# Substitutions in a nanobody against a YCII-related domain-containing protein from Mumia

Target sequence: MPRYLISFADGTMNLSPDELAQAAVDSHAVVEEAKKAGAWIFGGGIDSGVVSGVKVTTDGQSVALTDPGRRPPVGGFCVVKAASYEEACAWAAKIAAGCRCDQEVWELMPDDAM

Starting nanobody, numbered sequentially along the chain: QVQLQESGGGLVQAGGSLRLSCVASGRTLSNDLMVWFRQAPGKERKFVAAILGGETSYAESVKGRFTISRDNAKNTVHLQMNSLKPEDTAVYYCHSGGPLGAYDYWGKGTQVTVSS

Co-folded model of the target and the binder:
Amino acid sequence: MPRYLISFADGTMNLSPDELAQAAVDSHAVVEEAKKAGAWIFGGGIDSGVVSGVKVTTDGQSVALTDPGRRPPVGGFCVVKAASYEEACAWAAKIAAGCRCDQEVWELMPDDAM
Amino acid sequence: QVQLQESGGGLVQAGGSLRLSCVASGRTLSNDLMVWFRQAPGKERKFVAAILGGETSYAESVKGRFTISRDNAKNTVHLQMNSLKPEDTAVYYCHSGGPLGAYDYWGKGTQVTVSS
Repeated sequence: MPRYLISFADGTMNLSPDELAQAAVDSHAVVEEAKKAGAWIFGGGIDSGVVSGVKVTTDGQSVALTDPGRRPPVGGFCVVKAASYEEACAWAAKIAAGCRCDQEVWELMPDDAM
Repeated sequence: QVQLQESGGGLVQAGGSLRLSCVASGRTLSNDLMVWFRQAPGKERKFVAAILGGETSYAESVKGRFTISRDNAKNTVHLQMNSLKPEDTAVYYCHSGGPLGAYDYWGKGTQVTVSS
């Protein structure tokens, strides 16, 4: 069964604290629905308390993510399994409503060991 | 493991005041969203107040009467409840969670009862 990455960029959940409180509850309910359906593999929000993400270079050095014009960091993600791209987008629609932000959907390369 | 523990509930006359506390352990919550919900018997849990950094939000029914604040040195969130009314009677829950439900921590609740 194909696997899909569903994600959103940091800064696309532009919510007040009360709205964010409800979005946390609503998105948790979608996660539980996906688990009950057997579609959920793993995922979650990126910890907002992490002061820095880093870029690790090919020689193993960690450097700050400060390049001008770089895309915003990932705000949250999950991996789901679905029978089709249409079904994956249906999950993404529920996540988008729960999180109050658009979701990107990408199909992962096949991996029969999963 | 994150644990949230509420305290400060009790019985109070209408017009009185109470201060609830929520102490977190297992994680420093200085930049996390912290929320108070309340639940009256037989009713759905309702939003009361939230704090994220320096920004606060309140349910319309409590604005001007309730104040949420954070004491980062003690890893504690407070709810100051003034001008209490019988309709404020509920179990009050402290909550911290993020989008996609990656963490979803609830306290056990503290009872607030406001008598006429």

Every structure and outcome here came from computer prediction, and nothing was measured in a lab.

## L52F, G97I and L100P

With L52F, G97I and L100P, the nanobody was predicted to bind far more weakly than the starting design, and no reliable complex emerged. In CDR3, L100 had nestled among target F8, G44, G76, F77, I95 and C99, with a backbone hydrogen bond to target S27. Proline has less reach and no backbone NH, so it may have disrupted this anchor. The extra bulk at 52 in CDR2, beside target P17, or at 97, near target A24, could also have contributed.

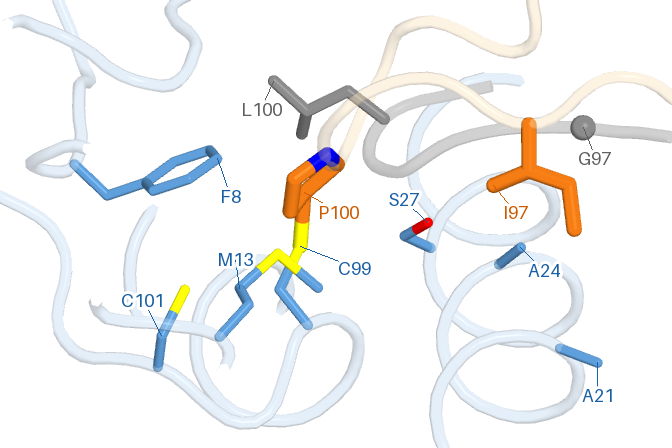
L100P and G97I near target F8, A24, S27 and C99, with old side chains gray, new ones orange and target residues blue. Dashes in these pictures mark polar contacts in a single prediction; only those that persist from model to model count as bonds in the text.

## L33W, G98S and G101Y

Combining L33W, G98S and G101Y made the modelled interface deteriorate sharply, leaving the binding position uncertain. L33 in CDR1 had rested against target P17, L20 and A21, where tryptophan may have been too large. The CDR3 glycines had only grazed the target around A24, S27 and H28, but their small size and flexibility may have helped the loop fit. The starting design remained the current lead.

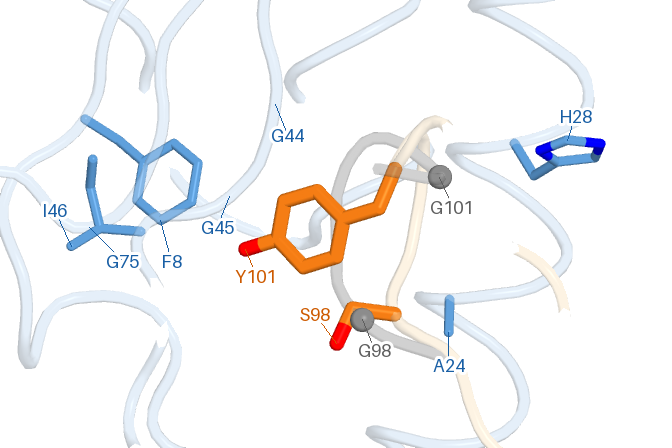
G101Y and G98S, laid onto the earlier design's pose, near target A24, H28 and G44.

## E55D, G97E and P99I

The candidate carrying E55D, G97E and P99I was predicted to bind more tightly and became the current lead. G97 had scarcely reached target A24, whereas E97 lay against it and hydrogen bonded to target H28, whose ring can donate a hydrogen bond to a carboxylate. I99 kept the proline's contact with target M13 and added target G45. In CDR2, D55 touched target P17 as the glutamate had.

Elsewhere, binder S57 gained contact with target P17 and a hydrogen bond to the backbone of target D18. Binder L100 picked up target V31 but lost G76, and binder V35 and F47 left target A21. The new CDR3 contacts offered a plausible explanation, although no substitution was tested alone.

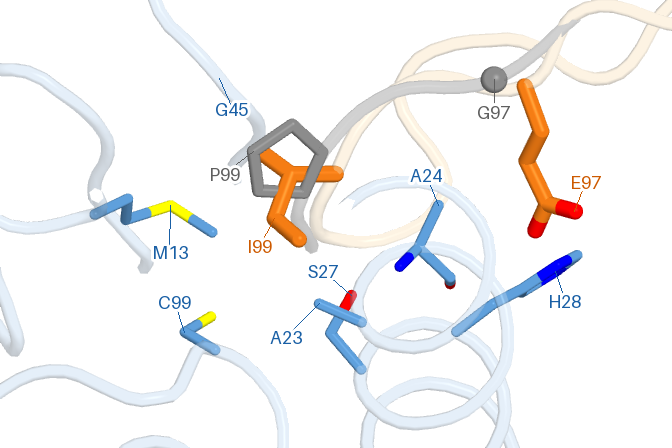
P99I and G97E near target M13, A24, H28 and G45.

## N31S, G53R and G54E

After N31S, G53R and G54E, predicted binding was essentially unchanged, so the current lead was kept. Serine preserved the hydrogen bond from N31 in CDR1 to the backbone of target G49, though not the packing against that residue. In CDR2, R53 merely brushed target S48, and E54 found no lasting partner. These two positions probably accepted long, charged side chains because they lay at the margin of the interface.

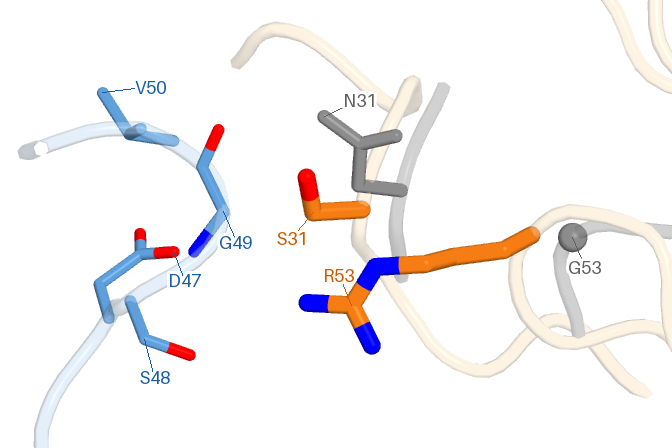
N31S and G53R near target D47, S48 and G49.

## N31L, E97K and G98D

N31L, E97K and G98D together weakened predicted binding greatly, and the nanobody could not be placed with confidence. A leucine side chain cannot hydrogen bond to the backbone of target G49, and lysine replaced the carboxylate that had engaged target H28 with a positive charge. D98 also put a charged group where glycine had skimmed target A24. Any of these could have been costly.

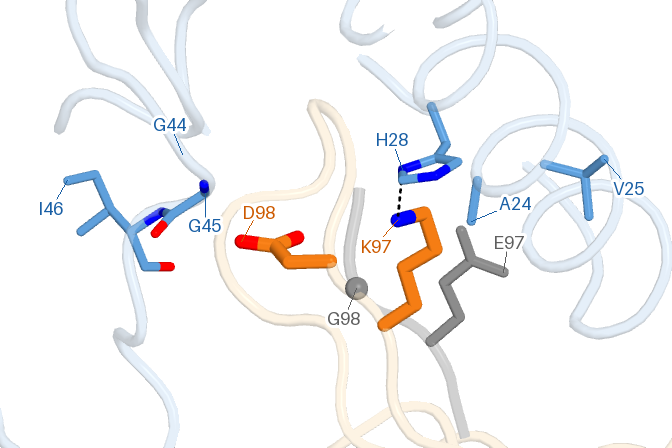
E97K and G98D near target A24, V25 and H28.

## R27L, N31D and I99W

The modelled interface deteriorated severely with R27L, N31D and I99W, and no dependable arrangement was found. Binder R27 in CDR1 had formed a salt bridge with target D47, which leucine could not replace. D31 added negative charge near the same acidic stretch, beside target G49. Tryptophan may also have overfilled the space that I99 occupied by target M13 and G45.

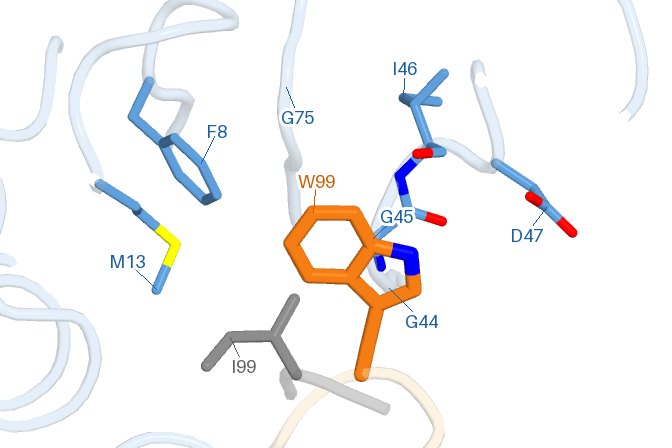
I99W, laid onto the earlier design's pose, near target F8, M13 and G45.

## L29I, N31S and L52D

A candidate with L29I, N31S and L52D was predicted to bind much more weakly. Position 29 in CDR1 had no stable target contact before or after. S31 touched target G49 but lacked the hydrogen bond to its backbone. D52 still met target P17, now setting a carboxylate against a nonpolar ring that had suited leucine.

Since N31S had been tolerated in an earlier combination, the cost of drawing aspartate out of water was a reasonable suspect. Added packing by binder E97 on target H28, and by binder I99 on target L20 and A24, did not compensate.

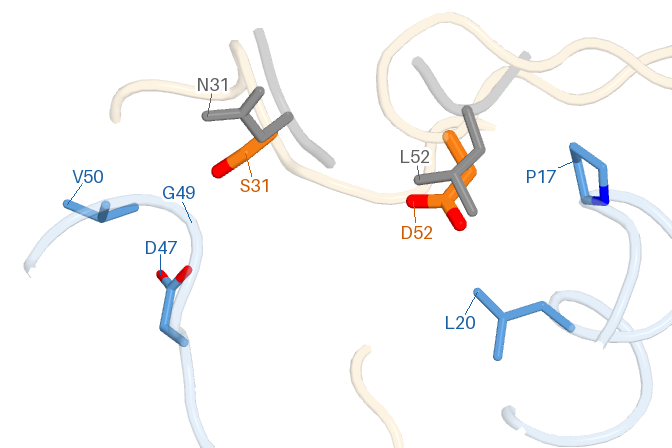
L52D and N31S near target P17, L20 and G49.

## R27K, G98E and D104Q

Introducing R27K, G98E and D104Q caused a large drop in predicted binding and gave no trustworthy complex. Lysine kept the charge that had paired with target D47, but lacked arginine's reach and its forked hydrogen-bonding tip. Glutamate added bulk and charge next to target A24, while Q104 in CDR3 removed a charge lightly touching target H28. Each replacement of G98 had now accompanied a steep decline, suggesting that the loop preferred glycine there.

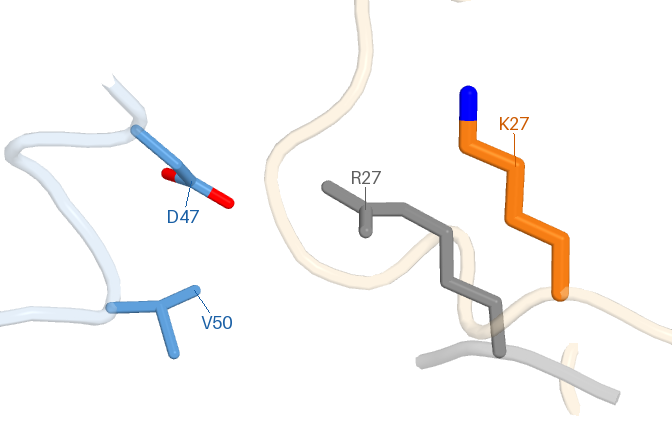
R27K near target D47 and V50.

## N31T, D32F and E97I

With N31T, D32F and E97I, the modelled interface deteriorated. T31 stayed against target G49 but hydrogen bonded to target D47 instead. In CDR1, F32 removed a negative charge close to target D47, a change that would ordinarily help, yet hardly touched that residue. I97 retained contact with target A24 but could not hydrogen bond to target H28, a loss that may have outweighed any relief from repulsion.

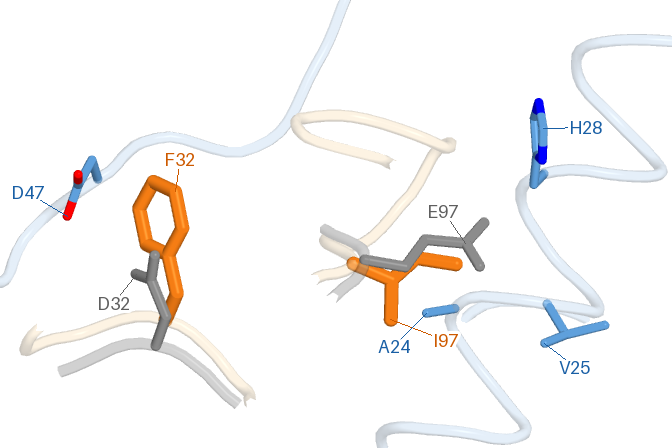
E97I and D32F near target A24, H28 and D47.

## N31T, L52D and E97L

The combination of N31T, L52D and E97L was predicted to bind more weakly than the current lead. L97 covered target A24 and V25, and D52 touched target P17 and L20, but the hydrogen bonds from position 97 to target H28 and from position 31 to target G49 were gone. Broader contact apparently did not make up for poorer chemical matching. The decline was milder than in the earlier L52D candidate, so that aspartate alone did not set the size of the loss.

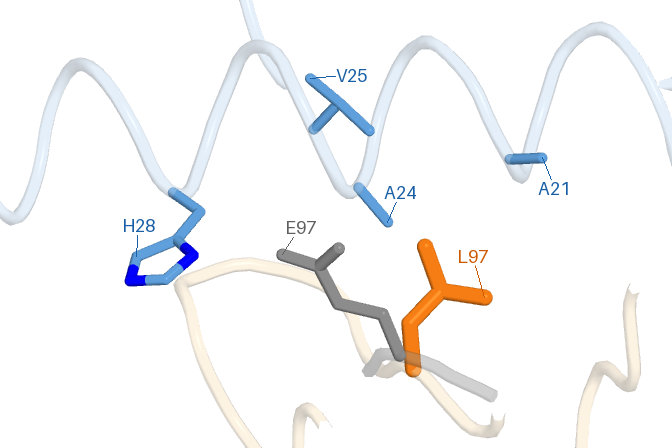
E97L near target A24, V25 and H28.

## D55A, L100I and A102I

D55A, L100I and A102I led to far weaker predicted binding, with the nanobody's placement unresolved. L100 had sat against target V31, G44 and C99 while its backbone bonded to target S27. Isoleucine is equally hydrophobic but branches closer to the backbone, which may not have suited that recess. I102 also added bulk where alanine had just reached target G45, and A55 shortened a side chain touching target P17.

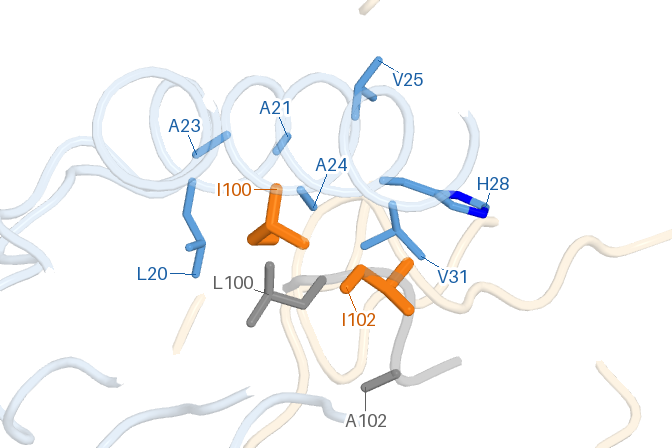
L100I and A102I, laid onto the earlier design's pose, near target A24, H28 and V31.

## L29I, G53R and A102S

The modelled interface improved with L29I, G53R and A102S, and this candidate became the current lead. In CDR3, S102 turned a glancing contact into a hydrogen bond with the backbone of target G45. A small hydroxyl suits such a site, because a glycine in a strand leaves its backbone accessible. Neither I29 nor R53 touched the target consistently, so serine was the likeliest contributor, though indirect effects on loop shape could not be excluded.

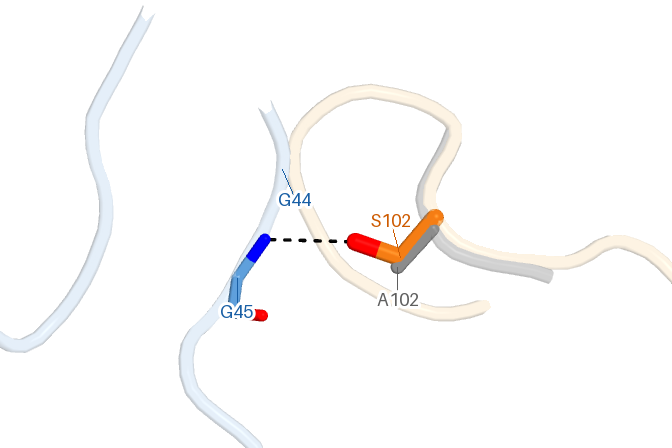
A102S near target G44 and G45.

## S57F, G101F and D104E

Adding S57F, G101F and D104E sharply worsened the modelled interface and left no convincing complex. S57 in CDR2 had touched target P17 and hydrogen bonded to both the side chain and backbone of target D18, a role phenylalanine could not fill. F101 introduced a ring where glycine had passed close to target H28 and V31, echoing the earlier tyrosine. The effect of lengthening D104, which lay against target H28, could not be separated from these.

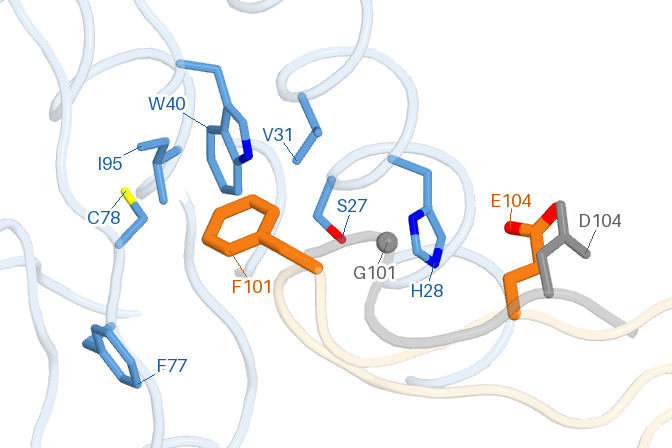
G101F and D104E near target S27, H28 and V31.

## I29L, E97R and I99P

When I29L, E97R and I99P were combined, the nanobody was predicted to bind far more weakly. R97 still lay along target A24 and H28, but lost the hydrogen bond to H28 and the contact with V25. In the current lead, I99 had reached target M13, A23, S27 and C99, whereas the restored proline met only target G45. Position 29 stayed off the interface, so the CDR3 losses were the more probable cause.

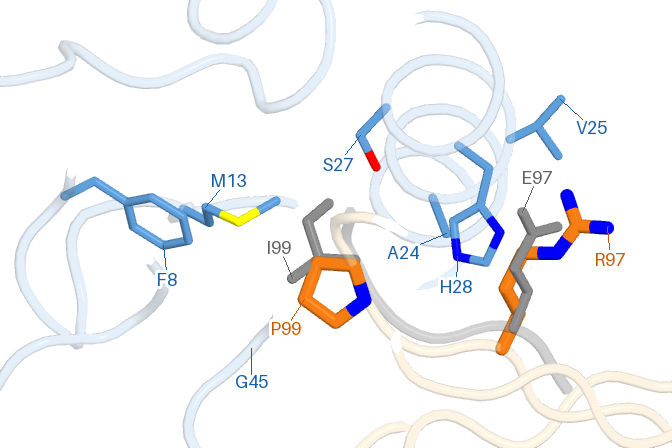
I99P and E97R near target M13, A24, H28 and G45.

## L33I, D55S and S57K

Predicted binding weakened with L33I, D55S and S57K. I33 held on to target P17 and A21 but lost L20, which binder L52 now touched, and S55 remained against target P17. K57 rested on target D18 without serine's hydrogen bonds or its contact with target P17. Despite the opposite charges, no salt bridge appeared, suggesting that a short hydroxyl fitted here better than a long cation.

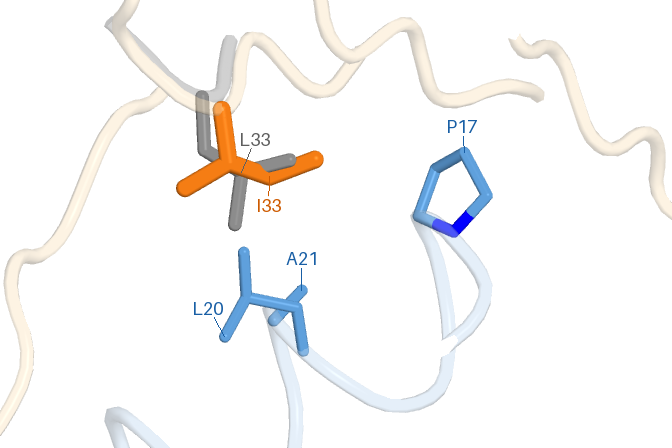
L33I near target P17, L20 and A21.

## N31S, A50M and L100Q

The candidate bearing N31S, A50M and L100Q was expected to bind much more weakly, and its position on the target was uncertain. Glutamine put a polar amide where leucine had occupied the largely nonpolar recess by target V31, G44 and C99. In CDR2, methionine may have crowded target P17, which A50 already touched. N31S, beside target G49, seemed less suspect given its earlier tolerance.

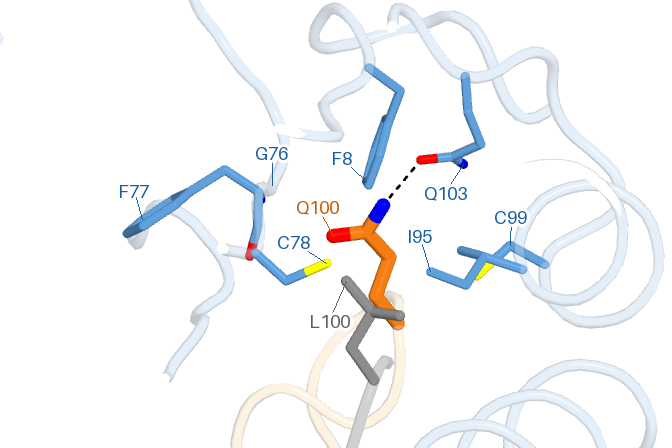
L100Q near target F8, F77, I95 and C99.

## I51L, G101F and S102D

With I51L, G101F and S102D, the modelled interface deteriorated greatly and no credible binding arrangement remained. I51 in CDR2 had made only faint contact with target P17. F101 again brought an aromatic ring to the spot near target H28 and V31. Aspartate, normally unable to donate a hydrogen bond, may also have been a poor substitute for the serine hydroxyl at the backbone of target G45.

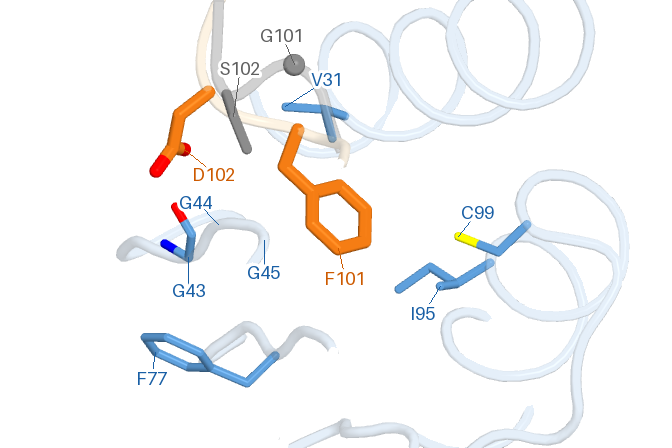
G101F and S102D near target V31, G44, G45 and F77.

## R27Y, I99F and D104W

R27Y, I99F and D104W produced a steep fall in predicted binding, without a reliable complex. Tyrosine could not maintain the salt bridge to target D47. Phenylalanine may have fitted badly where I99 met target M13, A23, S27 and C99, and tryptophan greatly enlarged the side chain against target H28. The individual costs of these aromatic substitutions remained unknown.

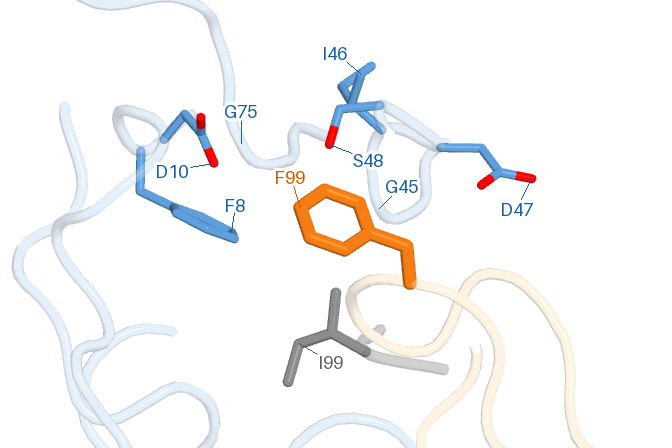
I99F, laid onto the earlier design's pose, near target F8, G45 and D47.

## The resulting nanobody

The best design carried L29I, G53R, E55D, G97E, P99I and A102S. It was predicted to bind far more tightly than the starting nanobody, with moderate confidence in the modelled interface.

Final sequence: QVQLQESGGGLVQAGGSLRLSCVASGRTISNDLMVWFRQAPGKERKFVAAILRGDTSYAESVKGRFTISRDNAKNTVHLQMNSLKPEDTAVYYCHSEGILGSYDYWGKGTQVTVSS

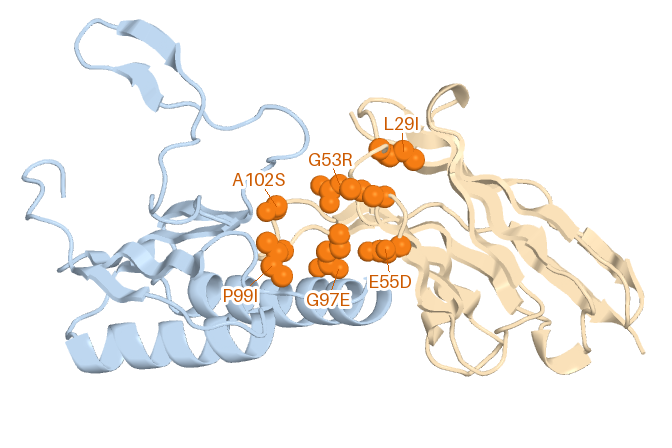
The whole final complex, with the target pale blue, the binder pale orange and side chains that differ from the start shown as orange spheres.

## What this target wants from a binder

The predictions favored a CDR3 combining medium-sized hydrophobic side chains with well-placed polar groups. Binder L100 sat against target V31, G44 and C99, while binder I99 met target M13, A23, S27 and C99. Around them, binder E97 hydrogen bonded to target H28, D104 packed against that histidine, and S102 bonded to the backbone of target G45.

Around target P17, the models favored nonpolar binder residues L33, A50 and L52, alongside D55, with a small hydroxyl at 57 to engage target D18. At the target's D47 and G49 loop, they favored arginine at binder position 27 for the salt bridge and a hydrogen-bond donor such as asparagine at 31.

The predictions argued against replacing binder G98, G101 or L100, and against aromatic rings or proline at 99, positive or purely hydrophobic side chains at 97, aspartate at 52, and loss of R27 or S57. Binder positions 29, 53 and 54 appeared more permissive. Because substitutions always came in groups, these preferences remained inferences from combinations.